Side-chain substitutions in a minibinder against RecX

The target is the regulatory protein RecX from an unclassified Microbacteriaceae bacterium, possibly just one domain of it: MRPASADGERDAEIIAFPTRSNLVEPTLPTVDKEAVVIALRETLNEVATLTKSPETSEVAEVPTQPKALRKAHNVSLHALAARGQSLGEIEKRLRYKELSNEVIAVEIARLSEAGLIDDEALAADLVERWGVRQGLGRQAIASKLRQRSIAPEIIEAALSVVSNQDESDRLEEVAADRARKLSGLAPAVARRRLEAFLARKGYRGSHVREVIDRVLA

The starting design is a 71-residue minibinder: SNREDLEMLLSELVQIVAMLFRAGLFDEAREAHRTIISVAREHGFEDLAEGAREVYRYLRRKYLGDDSDDD

Computed backbone of the complex, before any changes:
């Protein structure tokens, strides 16, 4: 059970290395190439205009929020450099920096529009990684997604793409591999240990018992 | 002020670089990134430049497979 401590969350300056990115190609919505190029050209033109101006323009009598928005942008950039972030993770980091709810909402909207946060895509990528590479069952994956502050509806949708057959095949392999390491124990001991191991991997239900019976037979 | 407006525009350019990667426009993303760094350095936006470099490295790894894990 993860406590709500601030140990890892208060170290926002410590940037985790980019993790191994071996995700299946994202199935994200297609980006409109022409719209992005237009936005690029318009923004570059504005930058060029401001860098060529010899005088300070007082066009924007800036409200009190620009400094807070700049801080929000910097916090978000640092978080995203470490790894993909959920909406909830960004929100928590921004709140830790004492930014107002209004500023946080603006920043989250900007990141979502740019595709820099996308909880559905993040959840899909994590389900694939944890299921395929770590052999985790649905319950362990759901728990880890919850720890990443991903909403229950998105967790359920992401897990719905894991076929029952694929999970069953993975359970059989994981159980058989572990059972070989328990072969020197008394049968009752081996069964208890295998059951606990599979529960920690996130496999639960009557199907698990059938697999345990089979691999220990 | 012009300085604050410029910093905001550079931050928006970082987001546009991410969209360029999603669209598969990698040469455009590289050129935009170089502009971000050049302007940020020229105007002393050190935190923005550092964050932009970190985001750009992440995007290259994600979309171009530049994996620096060498174990």

The site is largely helical. The binder's first helix lies along a hydrophobic stretch of the target that includes Val36, Leu40, Leu44, Val47 and Leu50, and also meets target Arg70, His73, Leu77 and Arg110. Its second and third helices add contacts on either side.

Every structure and binding outcome here is a model's prediction, with nothing measured. Each mutant is built from and compared with the reference, the best design so far, which is initially the starting design.

The first mutant changes asparagine 2 to tryptophan and leucine 10 to isoleucine. Asn2 grazes target Leu50 and Thr56, and Leu10 rests on target Val47. In this binder, the pair is predicted to be neutral for binding, so the reference stays. Trp2 lies against target Leu50 and Pro54, but Ile10 finds no steady partner, so a gain and a loss may cancel.

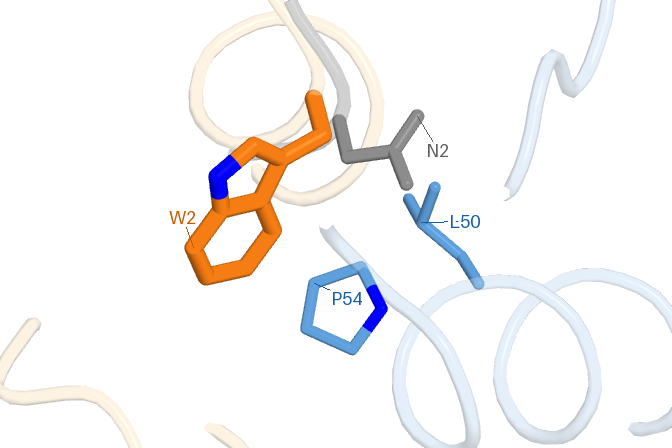
Asparagine 2 to tryptophan near target Leu50 and Pro54, with the old binder overlaid on the new pose, the old side chain gray, the new one orange and target residues blue. The close-ups each come from a single predicted structure, whose polar contacts are dashed; the discussion ignores those that don't recur across predictions.

Next come leucine 6 to isoleucine and glutamate 28 to arginine. Leu6 sits against target Val47, Leu50 and Thr51, while Glu28 only brushes target Leu40. The predicted effect is strongly unfavorable for binding, and both are dropped. No reliable pose emerges. Isoleucine branches close to the backbone and may fit the leucine's space poorly, but the charge reversal could also be responsible.

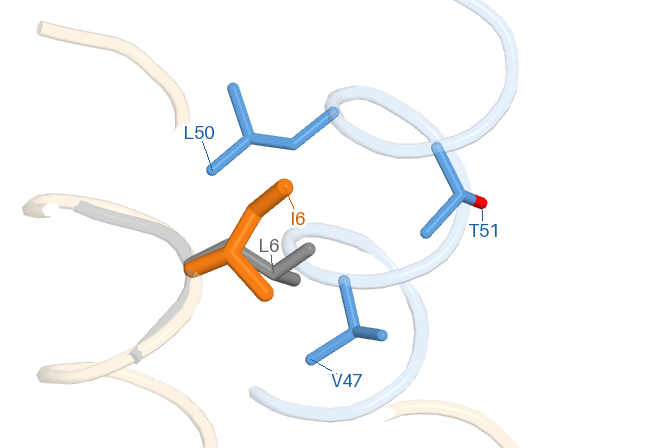
Leucine 6 to isoleucine, overlaid on the reference pose by target Val47, Leu50 and Thr51.

Another mutant combines glutamate 12 to lysine with leucine 20 to phenylalanine. Glu12 forms a salt bridge with target Arg110, and Leu20 contacts target Val36 and Leu40. With these in the binder, predicted affinity falls sharply, and neither is kept. The model cannot place this mutant confidently. Lysine would face a like charge and phenylalanine may crowd its neighbors, so either could explain the loss.

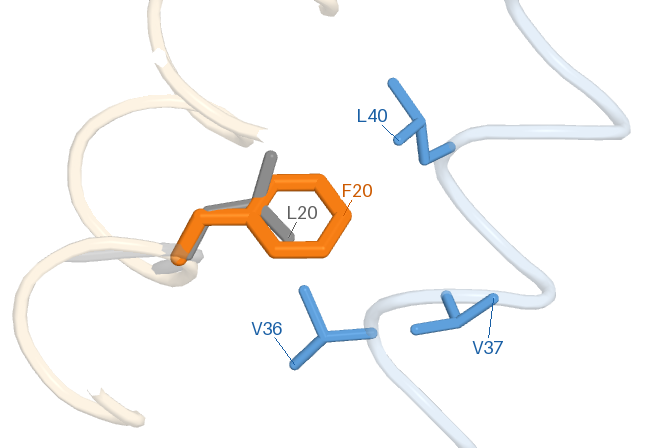
Leucine 20 to phenylalanine, overlaid on the reference pose by target Val36, Val37 and Leu40.

Now take isoleucine 16 to valine with leucine 25 to phenylalanine. Ile16 nestles among target Ala39, Leu40 and Thr43, and Leu25, in a loop, touches target Lys33. The pair is predicted to be highly detrimental to binding and is set aside. Again the pose is uncertain. Valine's missing carbon may leave a gap in the interface, though the bulkier loop residue cannot be ruled out.

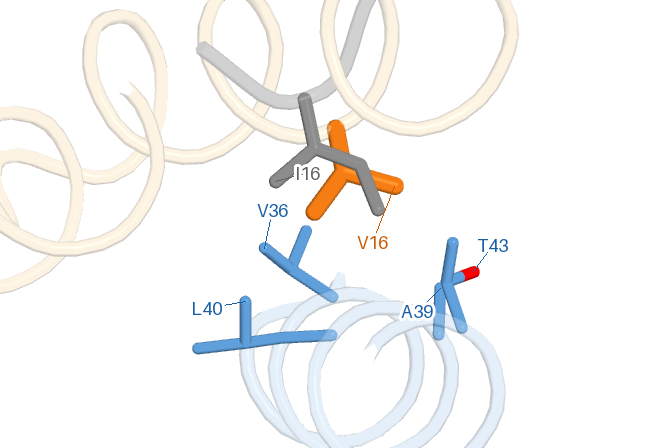
Isoleucine 16 to valine, with target Val36, Ala39, Leu40 and Thr43.

The following mutant changes leucine 9 to alanine and glutamine 15 to tyrosine. Leu9 touches target Glu46, Val47 and Leu50, and Gln15 lies against target Arg110. The computed effect is favorable for binding, and this mutant becomes the reference. Ala9 retains only Glu46, while binder Asp5 now meets target Leu50. Tyr15 spans target His73, Arg110 and Ala114. An aromatic ring plausibly suits the flat faces of histidine and arginine, but the two substitutions share the credit.

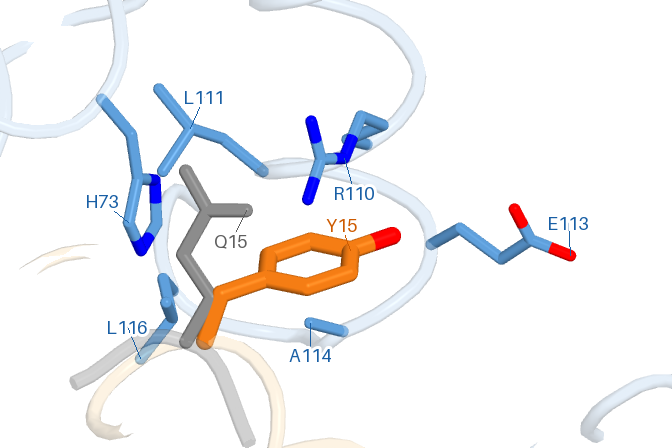
Glutamine 15 to tyrosine, with target His73, Arg110, Ala114 and their neighbors.

Next are glutamate 12 to aspartate and valine 14 to isoleucine. Glu12 touches target Thr43 besides pairing with Arg110, and Val14 contacts target Leu77. When both go in, predicted affinity holds, and the reference is unchanged. Asp12 loses Thr43 but keeps the salt bridge, and Ile14 still meets Leu77. Given the earlier lysine mutant, charge may matter more than length at position 12.

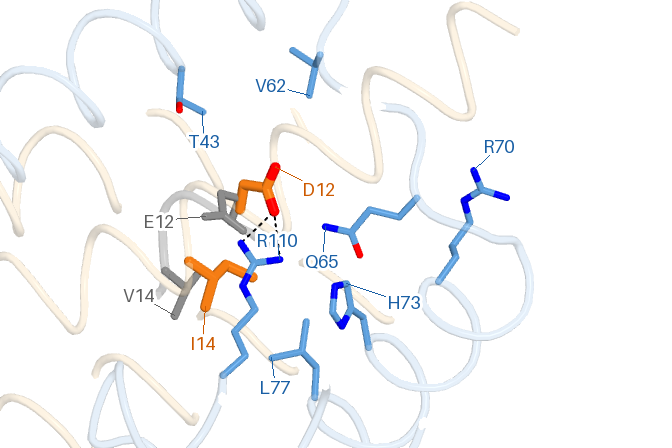
Glutamate 12 to aspartate and valine 14 to isoleucine, with target residues including Thr43, Leu77 and Arg110.

Leucine 20 to tyrosine is then tried alone, replacing the side chain that contacts target Val36 and Leu40. It is predicted to be severely detrimental to binding and is discarded. There is no trustworthy pose to inspect, but here a single substitution is responsible. Together with the phenylalanine mutant, this suggests that the spot accommodates leucine but not an aromatic ring.

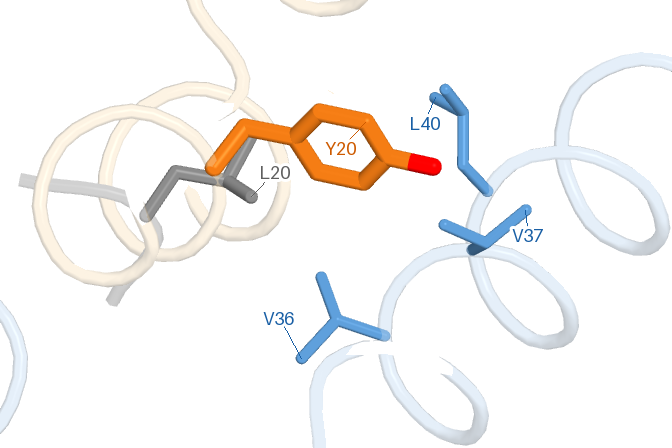
Leucine 20 to tyrosine, with target Val36, Val37 and Leu40.

Phenylalanine 26 to tyrosine alters a second-helix residue with no lasting target contact. The predicted effect is neutral for binding, and it is not carried forward. Tyr26 also finds no steady partner, so its hydroxyl probably has little to act on.

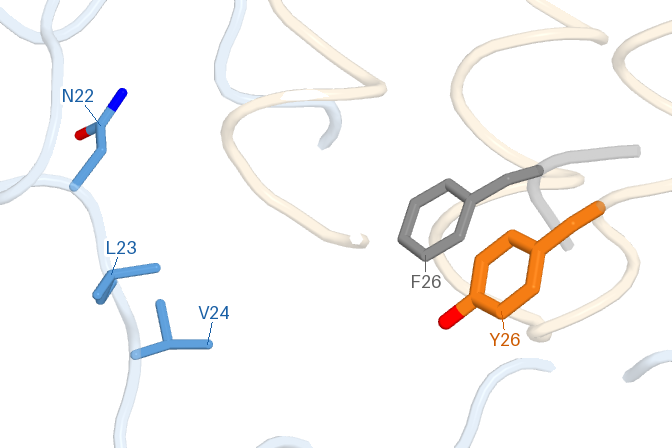
Phenylalanine 26 to tyrosine, with target Asn22, Leu23 and Val24.

The next mutant pairs asparagine 2 to histidine with lysine 62 to glutamine. In the current reference, Asn2 touches target Leu50 and Glu55 and hydrogen bonds to the latter through backbone, while Lys62 skims target Gly115. With both substitutions, expected affinity holds, so the reference stands. His2 touches target Pro54 and hydrogen bonds to target Ser57 and the Leu50 backbone, and Gln62 just reaches target Val24. As with tryptophan, new contacts at the helix tip bring no net gain, perhaps because this edge is flexible.

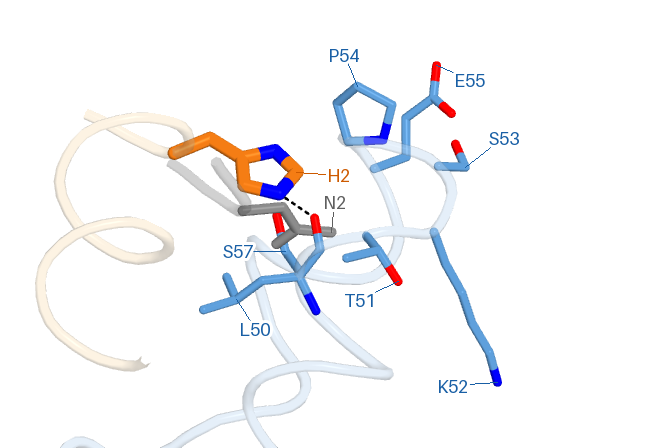
Asparagine 2 to histidine, with the target stretch from Leu50 to Glu55, and Ser57.

Then come leucine 13 to methionine and leucine 25 to valine. Leu13 rests on target Thr43 and Leu44, and Leu25 now only grazes target Val37. The pair is predicted to be neutral for binding and is not adopted. Met13 keeps both partners, and Val25 meets target Lys33. A flexible hydrophobic side chain can apparently stand in for Leu13.

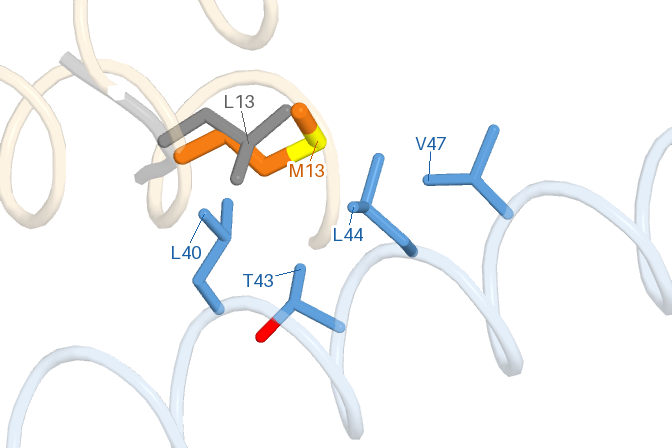
Leucine 13 to methionine, with target Leu40, Thr43, Leu44 and Val47.

Consider methionine 19 to alanine with alanine 23 to glutamate. Met19 bridges target Val36 and Ala114, and Ala23 touches target Val31. The modelled effect is neutral for binding, leaving the reference in place. Ala19 keeps only Val36, and binder Arg22 loses target Leu28, Pro29 and Val31. Glu23 lies against target Asp32 and Lys33, which may offset those losses.

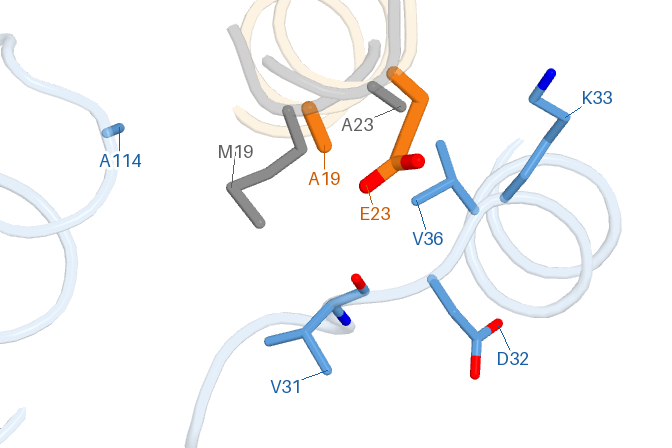
Methionine 19 to alanine and alanine 23 to glutamate, with target Val31, Asp32, Lys33, Val36 and Ala114.

Methionine 8 to phenylalanine replaces a residue that, in the reference, makes only slight contact with target Arg70. With this substitution, predicted affinity rises, and the mutant becomes the reference. Phe8 settles against target Gln65, Leu69, Arg70 and His73. The pose shifts, with binder Glu12 hydrogen bonding to target His73 and binder Tyr15 reaching target Leu77 and Glu107. The rigid ring probably fills space that methionine left open and helps seat the helix.

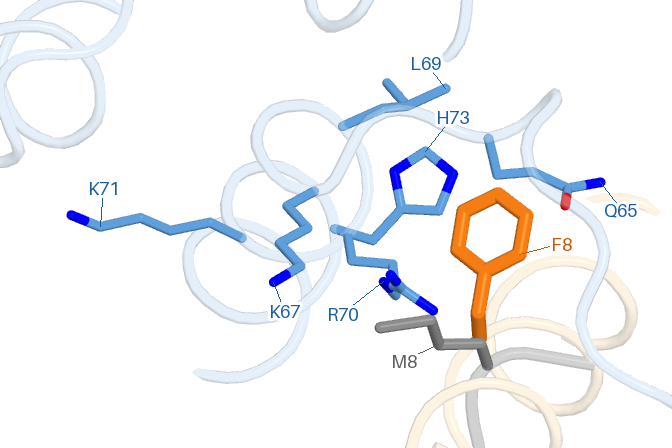
Methionine 8 to phenylalanine, with target residues including Gln65, Leu69, Arg70 and His73.

Next, leucine 13 to arginine accompanies valine 14 to leucine. Leu13 contacts target Thr43 and Leu44, and Val14 contacts target Leu77. The pair is predicted to be very detrimental to binding and is dropped. The model finds no convincing pose. Burying a charge where leucine and methionine both fit is a likely cause, although leucine at position 14 lacks the early branch of valine and isoleucine and may contribute.

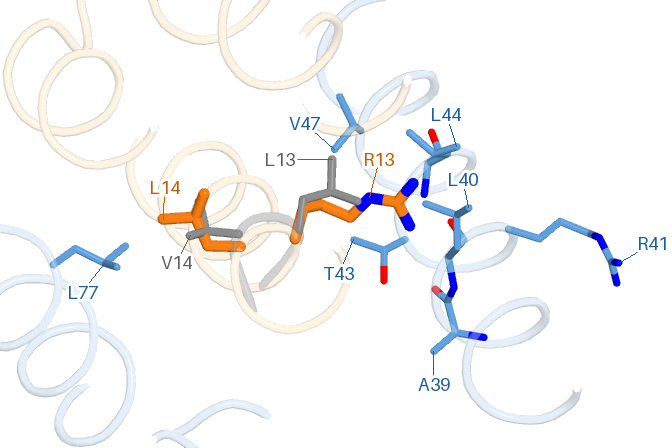
Leucine 13 to arginine and valine 14 to leucine, overlaid on the reference pose by target residues including Thr43, Leu44 and Leu77.

Glycine 51 to alanine adds a methyl group in the third helix, where Gly51 hardly reaches target Leu77 and Ala81. The predicted effect is neutral for binding, so the reference keeps glycine. Ala51 meets Leu77, but binder Phe8, Ser11 and Tyr15 lose target Leu69, His73 and Glu107 respectively, perhaps cancelling the benefit.

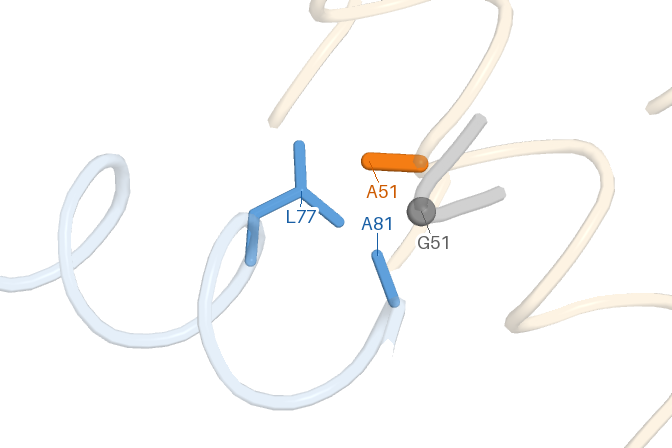
Glycine 51 to alanine, with target Leu77 and Ala81.

Arginine 61 to alanine removes a positive charge lying close to target Arg129. When it goes in, computed affinity holds, and the reference remains. Ala61 has no steady target contact. The repulsion may have been weak, since water screens exposed charges.

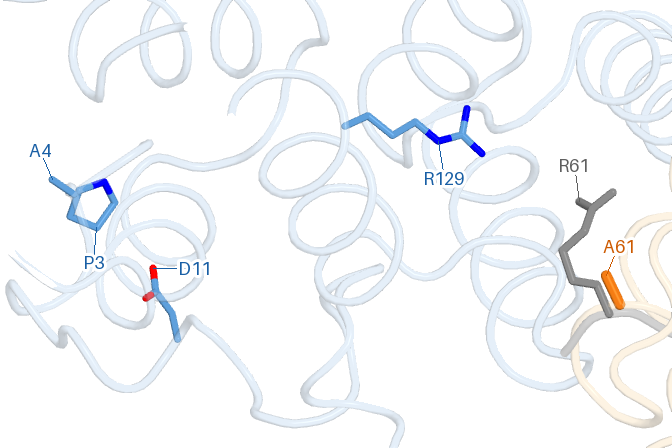
Arginine 61 to alanine, with target Pro3, Ala4, Asp11 and Arg129.

Alanine 32 to isoleucine enlarges a second-helix residue that lightly touches target Leu40. It is predicted to be detrimental to binding and is not kept. Ile32 reaches target Leu40 and Leu44, but binder Leu20, Thr35 and Val39 lose target Leu40, Leu44 and Val47 respectively. The added bulk seems to act as a wedge, displacing established packing.

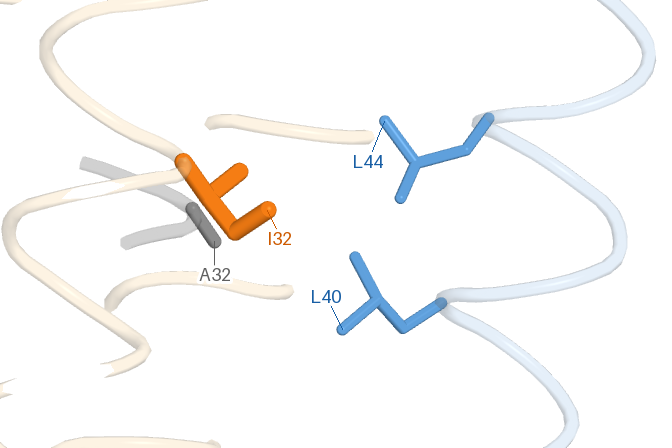
Alanine 32 to isoleucine, with target Leu40 and Leu44.

Glycine 51 to alanine returns, now with valine 55 to isoleucine. Gly51 is just within reach of target Leu77 and Ala81, and Val55 of target Leu80 and Leu116. The predicted effect is favorable for binding, and both are carried forward. Ala51 meets Leu77, while Ile55 lies against Leu77 and Leu80. Since Ala51 alone is neutral, the gain points to isoleucine's longer reach, though it may need the alanine beside it.

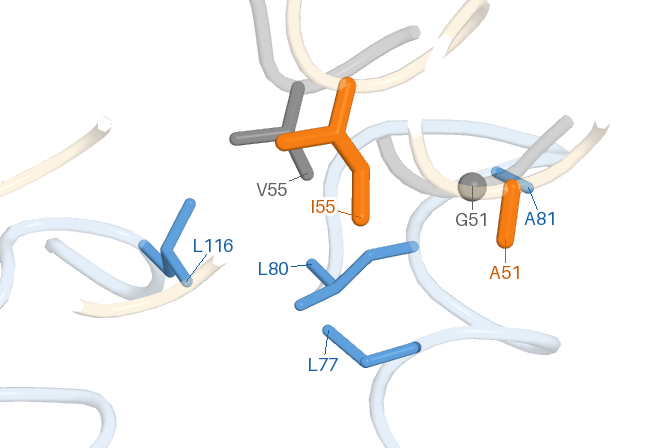
Glycine 51 to alanine and valine 55 to isoleucine, with target Leu77, Leu80, Ala81 and Leu116.

That mutant is the best overall, with a confidently modelled interface and far better predicted binding than the start. It carries Phe8, Ala9, Tyr15, Ala51 and Ile55: SNREDLEFALSELVYIVAMLFRAGLFDEAREAHRTIISVAREHGFEDLAEAAREIYRYLRRKYLGDDSDDD

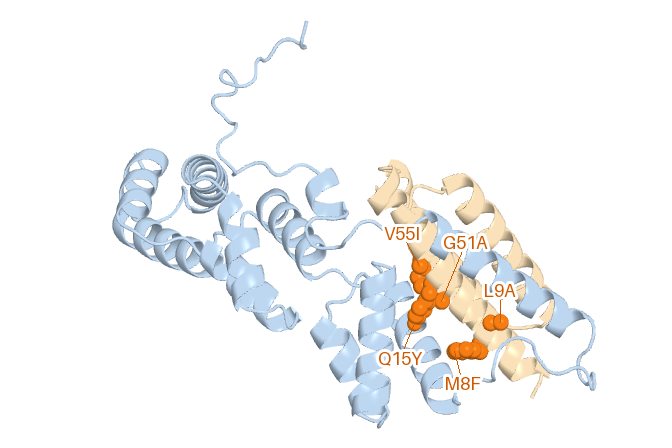
The final complex, with the target pale blue, the binder pale orange and side chains that differ from the start as orange spheres.

Against this target, the predictions favor a first helix with aliphatic side chains at binder positions 6, 13, 16 and 20, following the target surface from Leu50 to Val36. They favor aromatic rings at binder positions 8 and 15, around target His73, and an acidic residue at 12 facing target Arg110. Target Leu77 and Leu80 are well served by binder Val14, Ala51 and Ile55. Binder position 9 can be small, and the substitutions tried at 2, 26, 61 and 62 bring no net change.

The clearest things to avoid are tyrosine at binder position 20 and extra bulk at 32. Phenylalanine at 20, positive charge at 12 or 13, isoleucine at 6 and valine at 16 are also suspect, though each is tested only alongside another substitution. Overall, the predictions favor preserving the close fit along target Leu40 and Leu44 while filling the open space around target His73 and Leu77.